A nanobody against a Nocardia TrmB family transcriptional regulator

The site on this TrmB family transcriptional regulator from Nocardia mixes small and aliphatic residues with polar and charged ones, spread over helices and loops. A binder has to cover the nonpolar surface while replacing the hydrogen bonds that water would otherwise make. All structures and binding effects here come from computation, not measurement.

The target sequence, possibly a single domain of the protein, is: MAFAEPEAKVLGALSTLDPSQALTARQLCRAIRLPENSIHRVLLRFSRTGLAMSTLQGPARWRCTDCGRLAITRPVYSDYVRTRP

The starting nanobody (VHH) is: QVQLQESGGGLVQAGGSLRLSCAASGRTSIIGAVGWFRQAPGKEREFVATVNSLYGITVYADFVKGRFTLSRDNAKNMVYLQMNSLKPEDTAVYYCGATESNRLRTAASEYAYWGQGTQVTVSS

A model of the two together, with the target as the first chain:
């Protein structure tokens, strides 16, 4: 599956989280500087395709799934998951 | 390779504020994330907040609940922890730690570089 740049940024950011942590769409907006509506559309697509999931209570908080982490760790996406010197 | 130095600790009354600073030096380009931890007497080092270099994402321990704000000045290799609405239970030695991974780890064992700590004491 090939990701567009907004998709790679969202999933890349989520993949840096500890398993106990999750982010709201607003927090993602601040981190990757994309419009919140665009982030919501990406997150909903990832939910349907099993790459991300949200909390059930309160404002939705998002994390990537194991499938999502595997997908974003392919070499073509390395810039979205690693910091290089 | 990486040296960390905390500052800004001290004695403050409950409800007060302090700003802690963590200065990084040495091979700072290898730093992927910087976190704040605290250790009260008789307790293990407890996660407070962390930020990664790649996205600038911050995550906080649940007990923070909006009272603390972590921020960065990348040009100066500084990370700050603004602590507001301090409570006596916040009394601890605060440590900054750094790791080469951009993962936002909450366990102290994941951090390879540490400062010497700065004491924060909150009186009632």
């Amino acid at each position: 599956m090939a990701f567009a740049e907004p998709e790679a940024k969202v999933l890349g950011a989520l993949s840096t989280l500890d398993p106990s942590q999750a982010l709201t769409a607003r927090q993602l907006c601040r981190a990757i500087r994309l419009p919140e509506n665009s982030i919501h559309r990406v997150l909903l697509r990832f939910s349907r395709t099993g790459l991300a999931m949200s909390t059930l209570q309160g404002p939705a908080r998002w994390r990537c799934t194991d499938c999502g982490r595997l997908a974003i760790t392919r070499p073509v996406y390395s810039d979205y998951v690693r910091t290089r010197p | 390779q990486v040296q960390l130095q905390e500052s800004g600790g001290g004695l403050v009354q409950a409800g007060g504020s302090l700003r802690l600073s963590c200065a990084a030096s040495g091979r700072t380009s290898i730093i992927g994330a910087v976190g704040w931890f605290r250790q009260a007497p008789g307790k293990e080092r407890e996660f407070v907040a962390t930020v990664n270099s790649l996205y600038g994402i911050t995550v906080y321990a649940d007990f923070v609940k909006g009272r603390f704000t972590l921020s960065r000045d990348n040009a100066k290799n500084m990370v700050y922890l603004q602590m507001n609405s301090l409570k006596p239970e916040d009394t601890a030695v605060y440590y900054c730690g750094a790791t080469e991974s951009n993962r936002l780890r909450t366990a102290a064992s994941e951090y390879a570089y540490w400062g010497q700590g700065t004491q924060v004491t909150v009186s009632s």

Numbering is sequential along each chain, not by an antibody scheme. The binder initially meets the target through CDR2 and CDR3. Every mutation is in the binder, and each variant is compared with the parent sequence, the best design up to that point.

I57G, in CDR2, gives a large predicted loss. The isoleucine packs against target A13, L23 and A31, and with glycine no reliable complex is modelled. Removing the side chain probably leaves this nonpolar patch uncovered and may also loosen the loop.

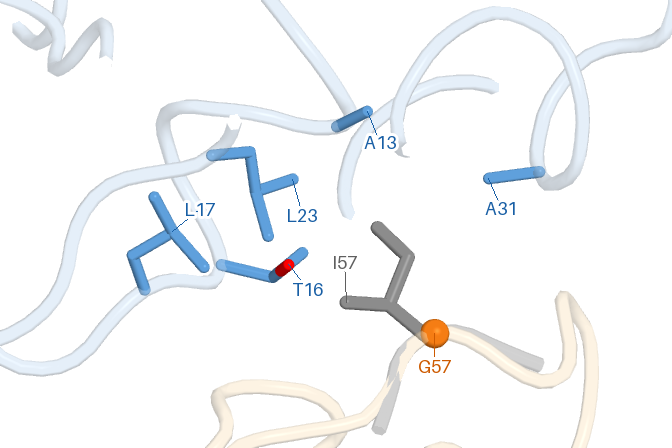
I57G is laid onto the parent's pose near target A13, L23 and A31, with the old side chain in gray, the new in orange and target residues in blue. Each close-up shows one of several predicted models, with close polar atoms joined by dashes; a bond that most other predictions lack is treated as absent in the text.

R105E, in CDR3, is predicted to be neutral and is not kept. The arginine only grazes target D18, and the glutamate makes no lasting contact. Tolerance of a charge reversal argues against an important salt bridge here.

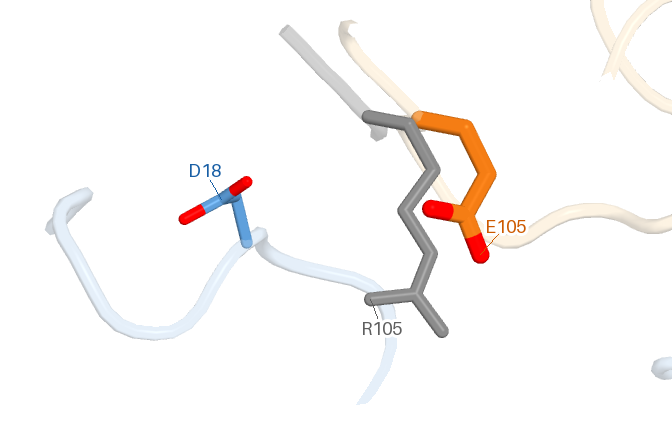
R105E is shown beside target D18.

S29D, in CDR1, also leaves predicted binding about unchanged and is set aside. Serine brushes target P85, while aspartate brushes T83, R84 and P85 without forming a salt bridge to the arginine.

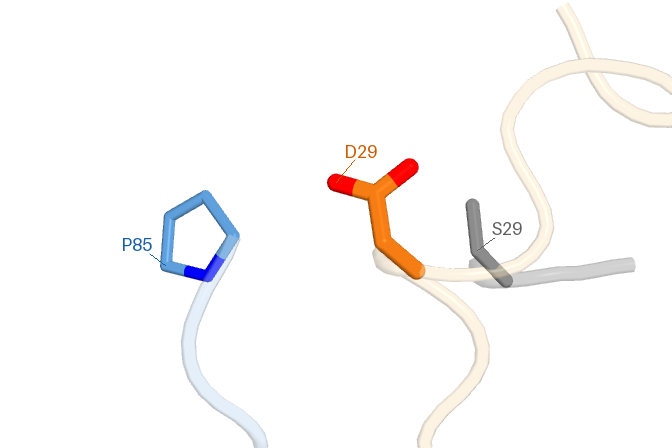
S29D is shown beside target P85.

Y55F/L104I is a far poorer predicted binder, with no dependable pose. In the parent, Y55 of CDR2 lies against target G12, A13, T16, I32 and Y80 and hydrogen-bonds to the Y80 backbone. Binder L104, in CDR3, packs on target T16 and L17 and shares a backbone hydrogen bond with T16. Phenylalanine lacks the hydroxyl and isoleucine branches closer to the backbone, so either could be responsible.

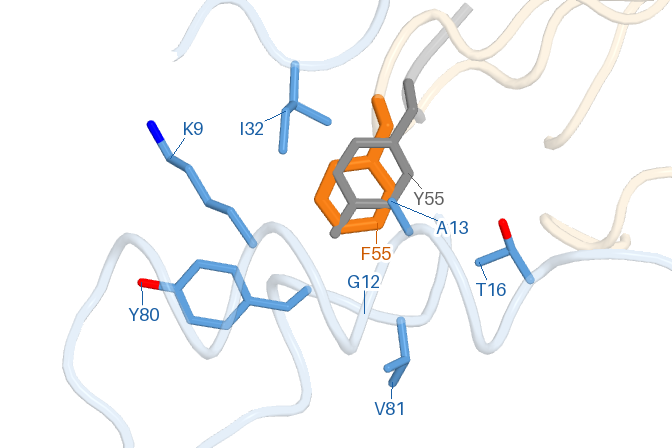
Y55F is shown among target G12, A13, T16, I32 and Y80.

I31H/R105S brings a predicted gain and becomes the parent sequence. In CDR1, I31 has no steady contact, whereas H31 packs on target P85 and makes a backbone hydrogen bond to T83. Binder S53 and N102 also gain hydrogen bonds to target T83, and binder L54 gains packing on Y80. S105 only skims target D18, as arginine did. The contacts point to the histidine, but this pair cannot separate the two mutations.

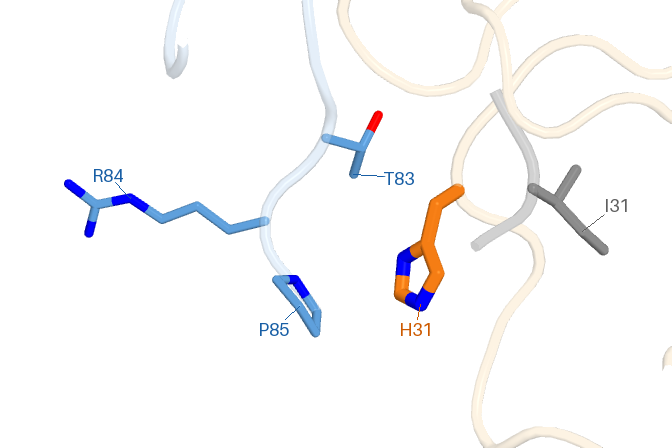
I31H is shown near target T83, R84 and P85, with the old binder laid onto the new pose.

N102H/T106Y, both in CDR3, is predicted to be strongly deleterious and yields no trustworthy pose. N102 hydrogen-bonds to the target's V81 backbone and to T83, while T106 hardly reaches target D18. Histidine may fail to reproduce the amide's geometry, or the bulky tyrosine may not fit.

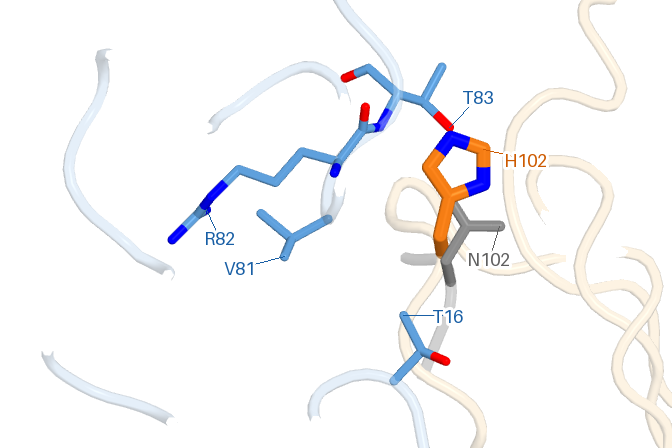
N102H is shown with target T16, V81, R82 and T83.

Y55F/V59T produces a large predicted loss, and the binder can no longer be placed reliably. Binder Y55 again loses the hydroxyl available to bond with the target's Y80 backbone, while V59 of CDR2, which packs on target Q21, becomes polar. Two such results cast suspicion on Y55F, although neither tests it alone.

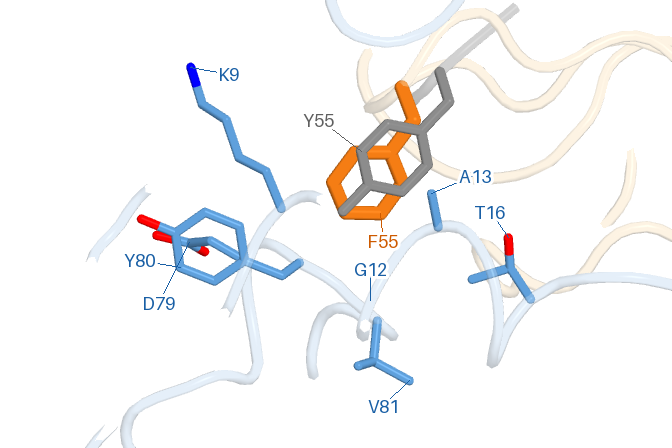
Y55F is shown among target G12, A13, T16, Y80 and V81.

S53T, in CDR2, is a poorer predicted binder. Serine hydrogen-bonds to target T83, which threonine scarcely touches. Binder N102 also loses its bond to T83, and binder H31 and L104 lose packing on target P85 and T16, respectively, despite some new packing elsewhere. The extra methyl group seems to disturb the polar network around target T83.

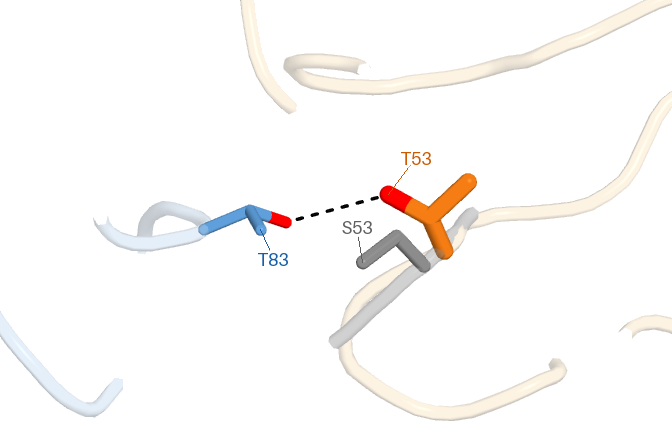
S53T is shown beside target T83.

I57V/N102L is predicted to be highly deleterious, leaving the binding mode unresolved. Valine shortens the side chain covering target A13, L23 and A31, and leucine has no amide to bond with target V81 and T83. Either could explain the result.

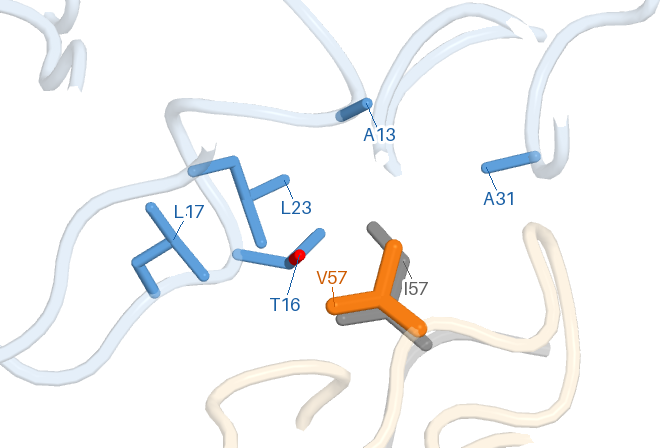
I57V is shown facing target A13, L23 and A31.

I57V alone also gives a large predicted loss, again without a credible complex. It is therefore enough to account for the previous result, leaving the cost of N102L unknown. Since valine is just one carbon smaller, the patch at target A13, L23 and A31 appears to need isoleucine's reach as well as its hydrophobicity.

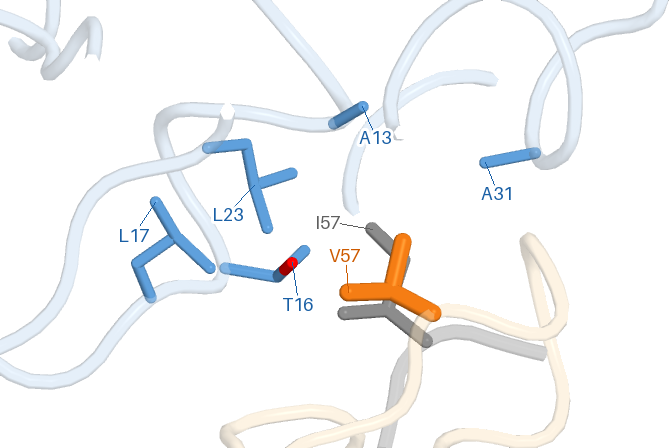
The single mutation I57V is shown with target A13, T16, L17, L23 and A31.

V59S is predicted to be beneficial and is carried forward. Valine packs on target Q21, and serine keeps only a glancing contact. However, binder T58 gains a backbone hydrogen bond to Q21, and binder I57 extends its packing to target L17. A smaller, unbranched side chain may let CDR2 settle closer.

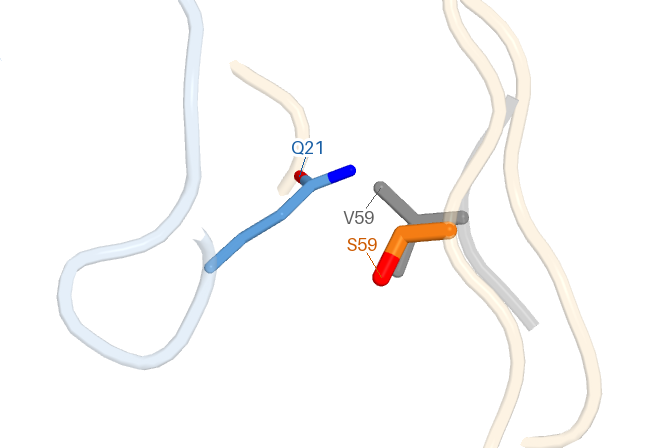
V59S is shown beside target Q21.

S53L/R103S is a much poorer predicted binder. Leucine gives up the serine's hydrogen bond to target T83. In CDR3, S103 loses most of the arginine's contact with target T16, though it also removes a positive charge near target R69. New packing by binder Y55 and N102 does not compensate, and the cost cannot be assigned to one mutation.

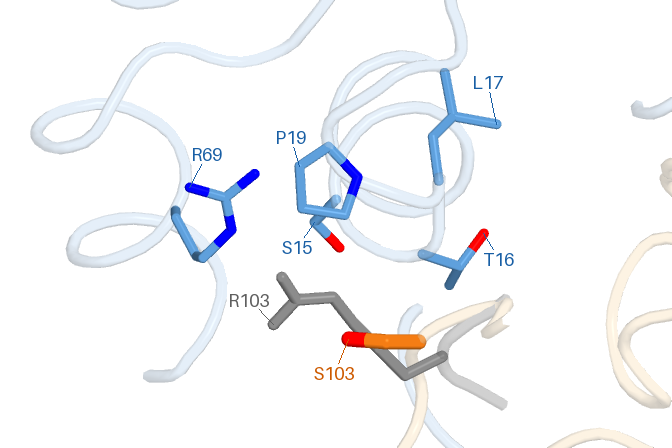
R103S is shown near target S15, T16, L17 and R69.

L104I/T106N results in a predicted loss. I104 keeps the backbone hydrogen bond with target T16 and adds one with D18, but loses leucine's packing on T16 and L17. In this parent, binder T106 packs on target D18 and makes a backbone hydrogen bond to it, and asparagine retains neither. The added bond apparently does not repay these combined losses.

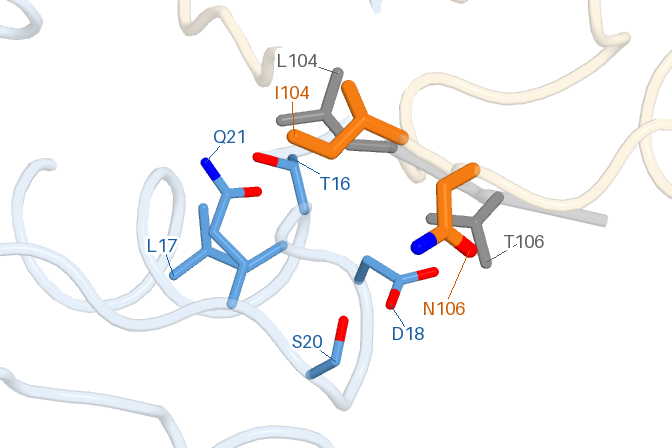
L104I/T106N is shown along target T16, L17, D18 and Q21.

E110A, in CDR3, is a better predicted binder and becomes the parent sequence. Neither glutamate nor alanine steadily touches the target. Binder R103 gains packing on target R69, while binder L104 loses its packing on T16 and L17. These contacts do not explain the gain, which might reflect a change in loop conformation or charge.

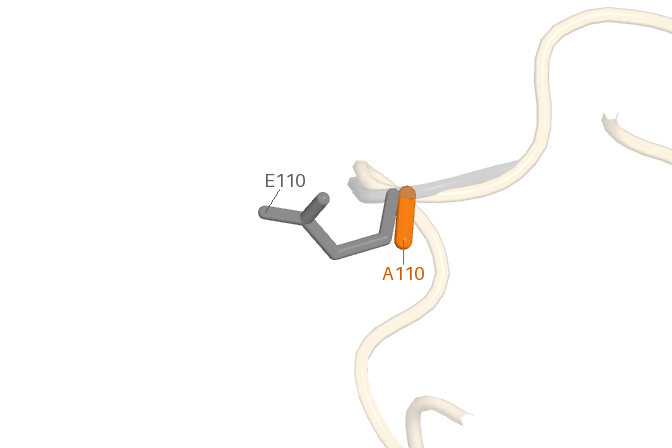
E110A is shown with no target residue close enough to draw.

R103Y/L104Y leads to a large predicted loss. Y103 gives up the arginine's packing on target T16 and R69 and merely grazes S15 and T73. Y104 packs on target T16, L17 and D18 and hydrogen-bonds to the D18 backbone and Q21, but the backbone bond with T16 is gone. Binder Y55, I57 and N102 also lose contacts with target T16, A13 and T83, respectively, suggesting that the rings displace the binder.

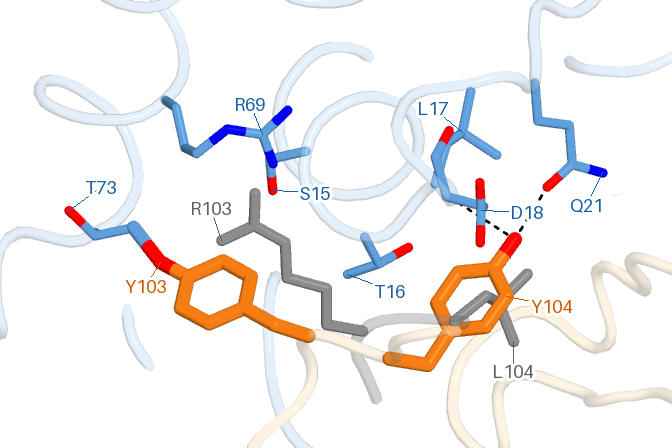
R103Y/L104Y is shown near target S15, T16, D18, Q21 and R69.

L104Y by itself is also predicted to be strongly deleterious. Tyrosine packs on target T16 and L17 but again forfeits the backbone bond with T16, and binder N102 trades its bond to target T83 for packing on R82. Backbone alignment seems to matter more here than added side-chain contact. The separate effect of R103Y remains unknown.

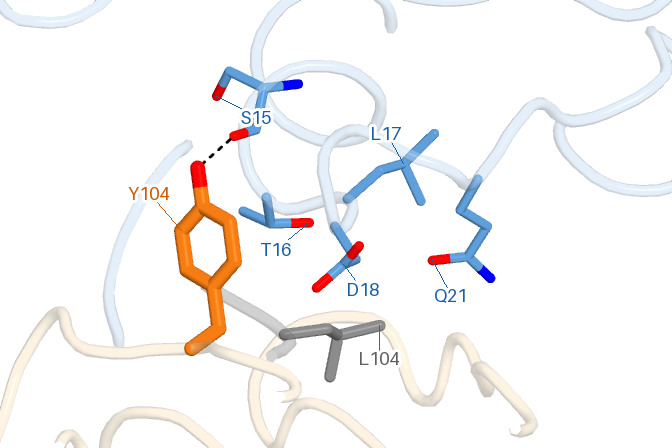
L104Y is shown along target S15, T16, L17, D18 and Q21.

Y55S causes a large predicted loss, with no well-defined complex. Serine has a hydroxyl, but is presumably too short to reach the target's Y80 backbone or cover G12, A13, T16 and I32. Together with the Y55F variants, this suggests a role for both the ring and the hydroxyl at its tip.

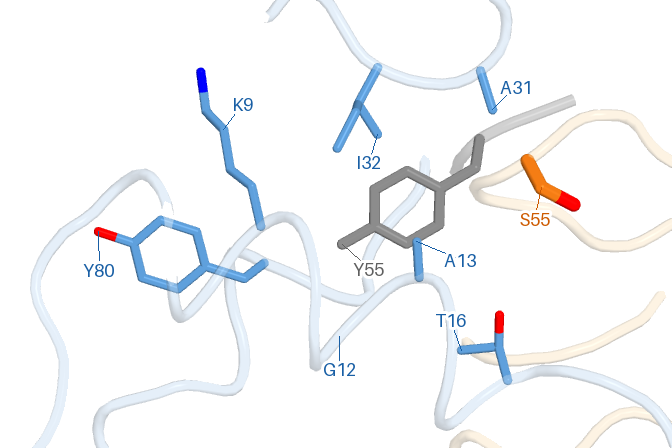
Y55S is shown among target G12, A13, T16, I32 and Y80.

H31I, a reversion, is a poorer predicted binder. It loses the packing on target P85 and the backbone bond to T83. Binder N102 and T106 also lose their bonds to target V81 and D18, although binder L104 regains packing on L17. This isolates a benefit of histidine, which may help position the binder against the target's C-terminal loop.

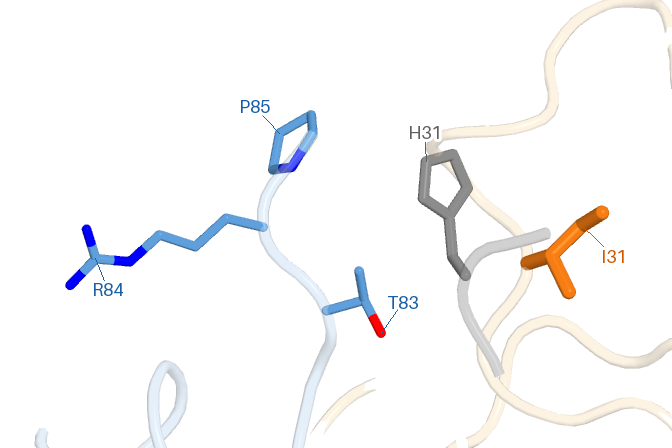
H31I is shown beside target T83, R84 and P85.

I57S/S105N is a far poorer predicted binder whose placement is uncertain. Serine removes the hydrocarbon covering target A13, L17, L23 and A31, whereas binder S105 has only a faint contact with target D18 to lose. Given the other mutations at both positions, I57S is the likelier cause.

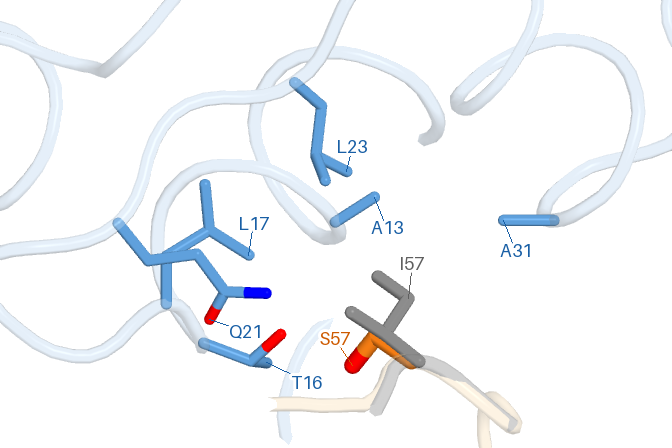
I57S is laid onto the parent's pose near target A13, L17, L23 and A31.

The best design is I31H/V59S/R105S/E110A, a much better predicted binder than the starting nanobody, with a confidently modelled interface. Its sequence is: QVQLQESGGGLVQAGGSLRLSCAASGRTSIHGAVGWFRQAPGKEREFVATVNSLYGITSYADFVKGRFTLSRDNAKNMVYLQMNSLKPEDTAVYYCGATESNRLSTAASAYAYWGQGTQVTVSS

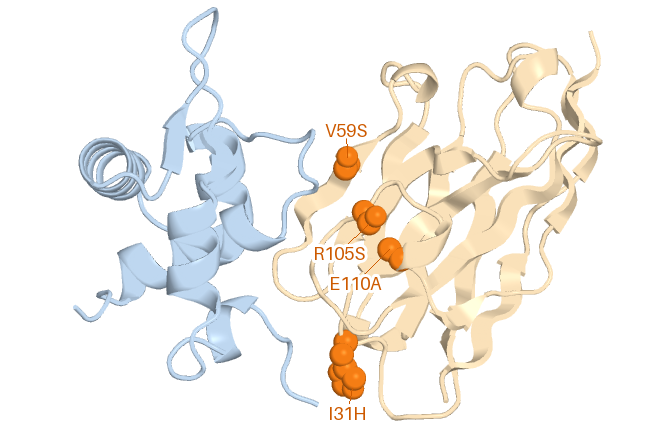
The final complex is shown with the target in pale blue, the binder in pale orange and side chains that differ from the start as orange spheres.

The predictions favor a binder anchored by a close nonpolar fit in CDR2. Position 57 wants isoleucine against target A13, L17, L23 and A31, and position 55 wants tyrosine, covering target G12, A13, T16 and I32 and bonding to the Y80 backbone. Smaller side chains are best avoided at both. Binder N52, bonded to target T16, and L54, packed on Y80, V81 and R82, support this core but are untested.

Around it, the predictions favor well-aligned hydrogen bonds over added bulk. The target's V81 to P85 stretch is best met by binder H31, a small S53 and the amide of N102, though N102 is never changed alone. Serine suits binder position 59, apparently letting the T58 backbone bond to target Q21. In CDR3, L104 and T106 preserve backbone bonds to target T16 and D18, and tyrosine at 104 is to be avoided. Binder R103 is worth keeping provisionally despite the like charge of target R69. Alanine is preferred to glutamate at binder position 110 for unclear reasons, while positions 29 and 105 appear to offer the most freedom.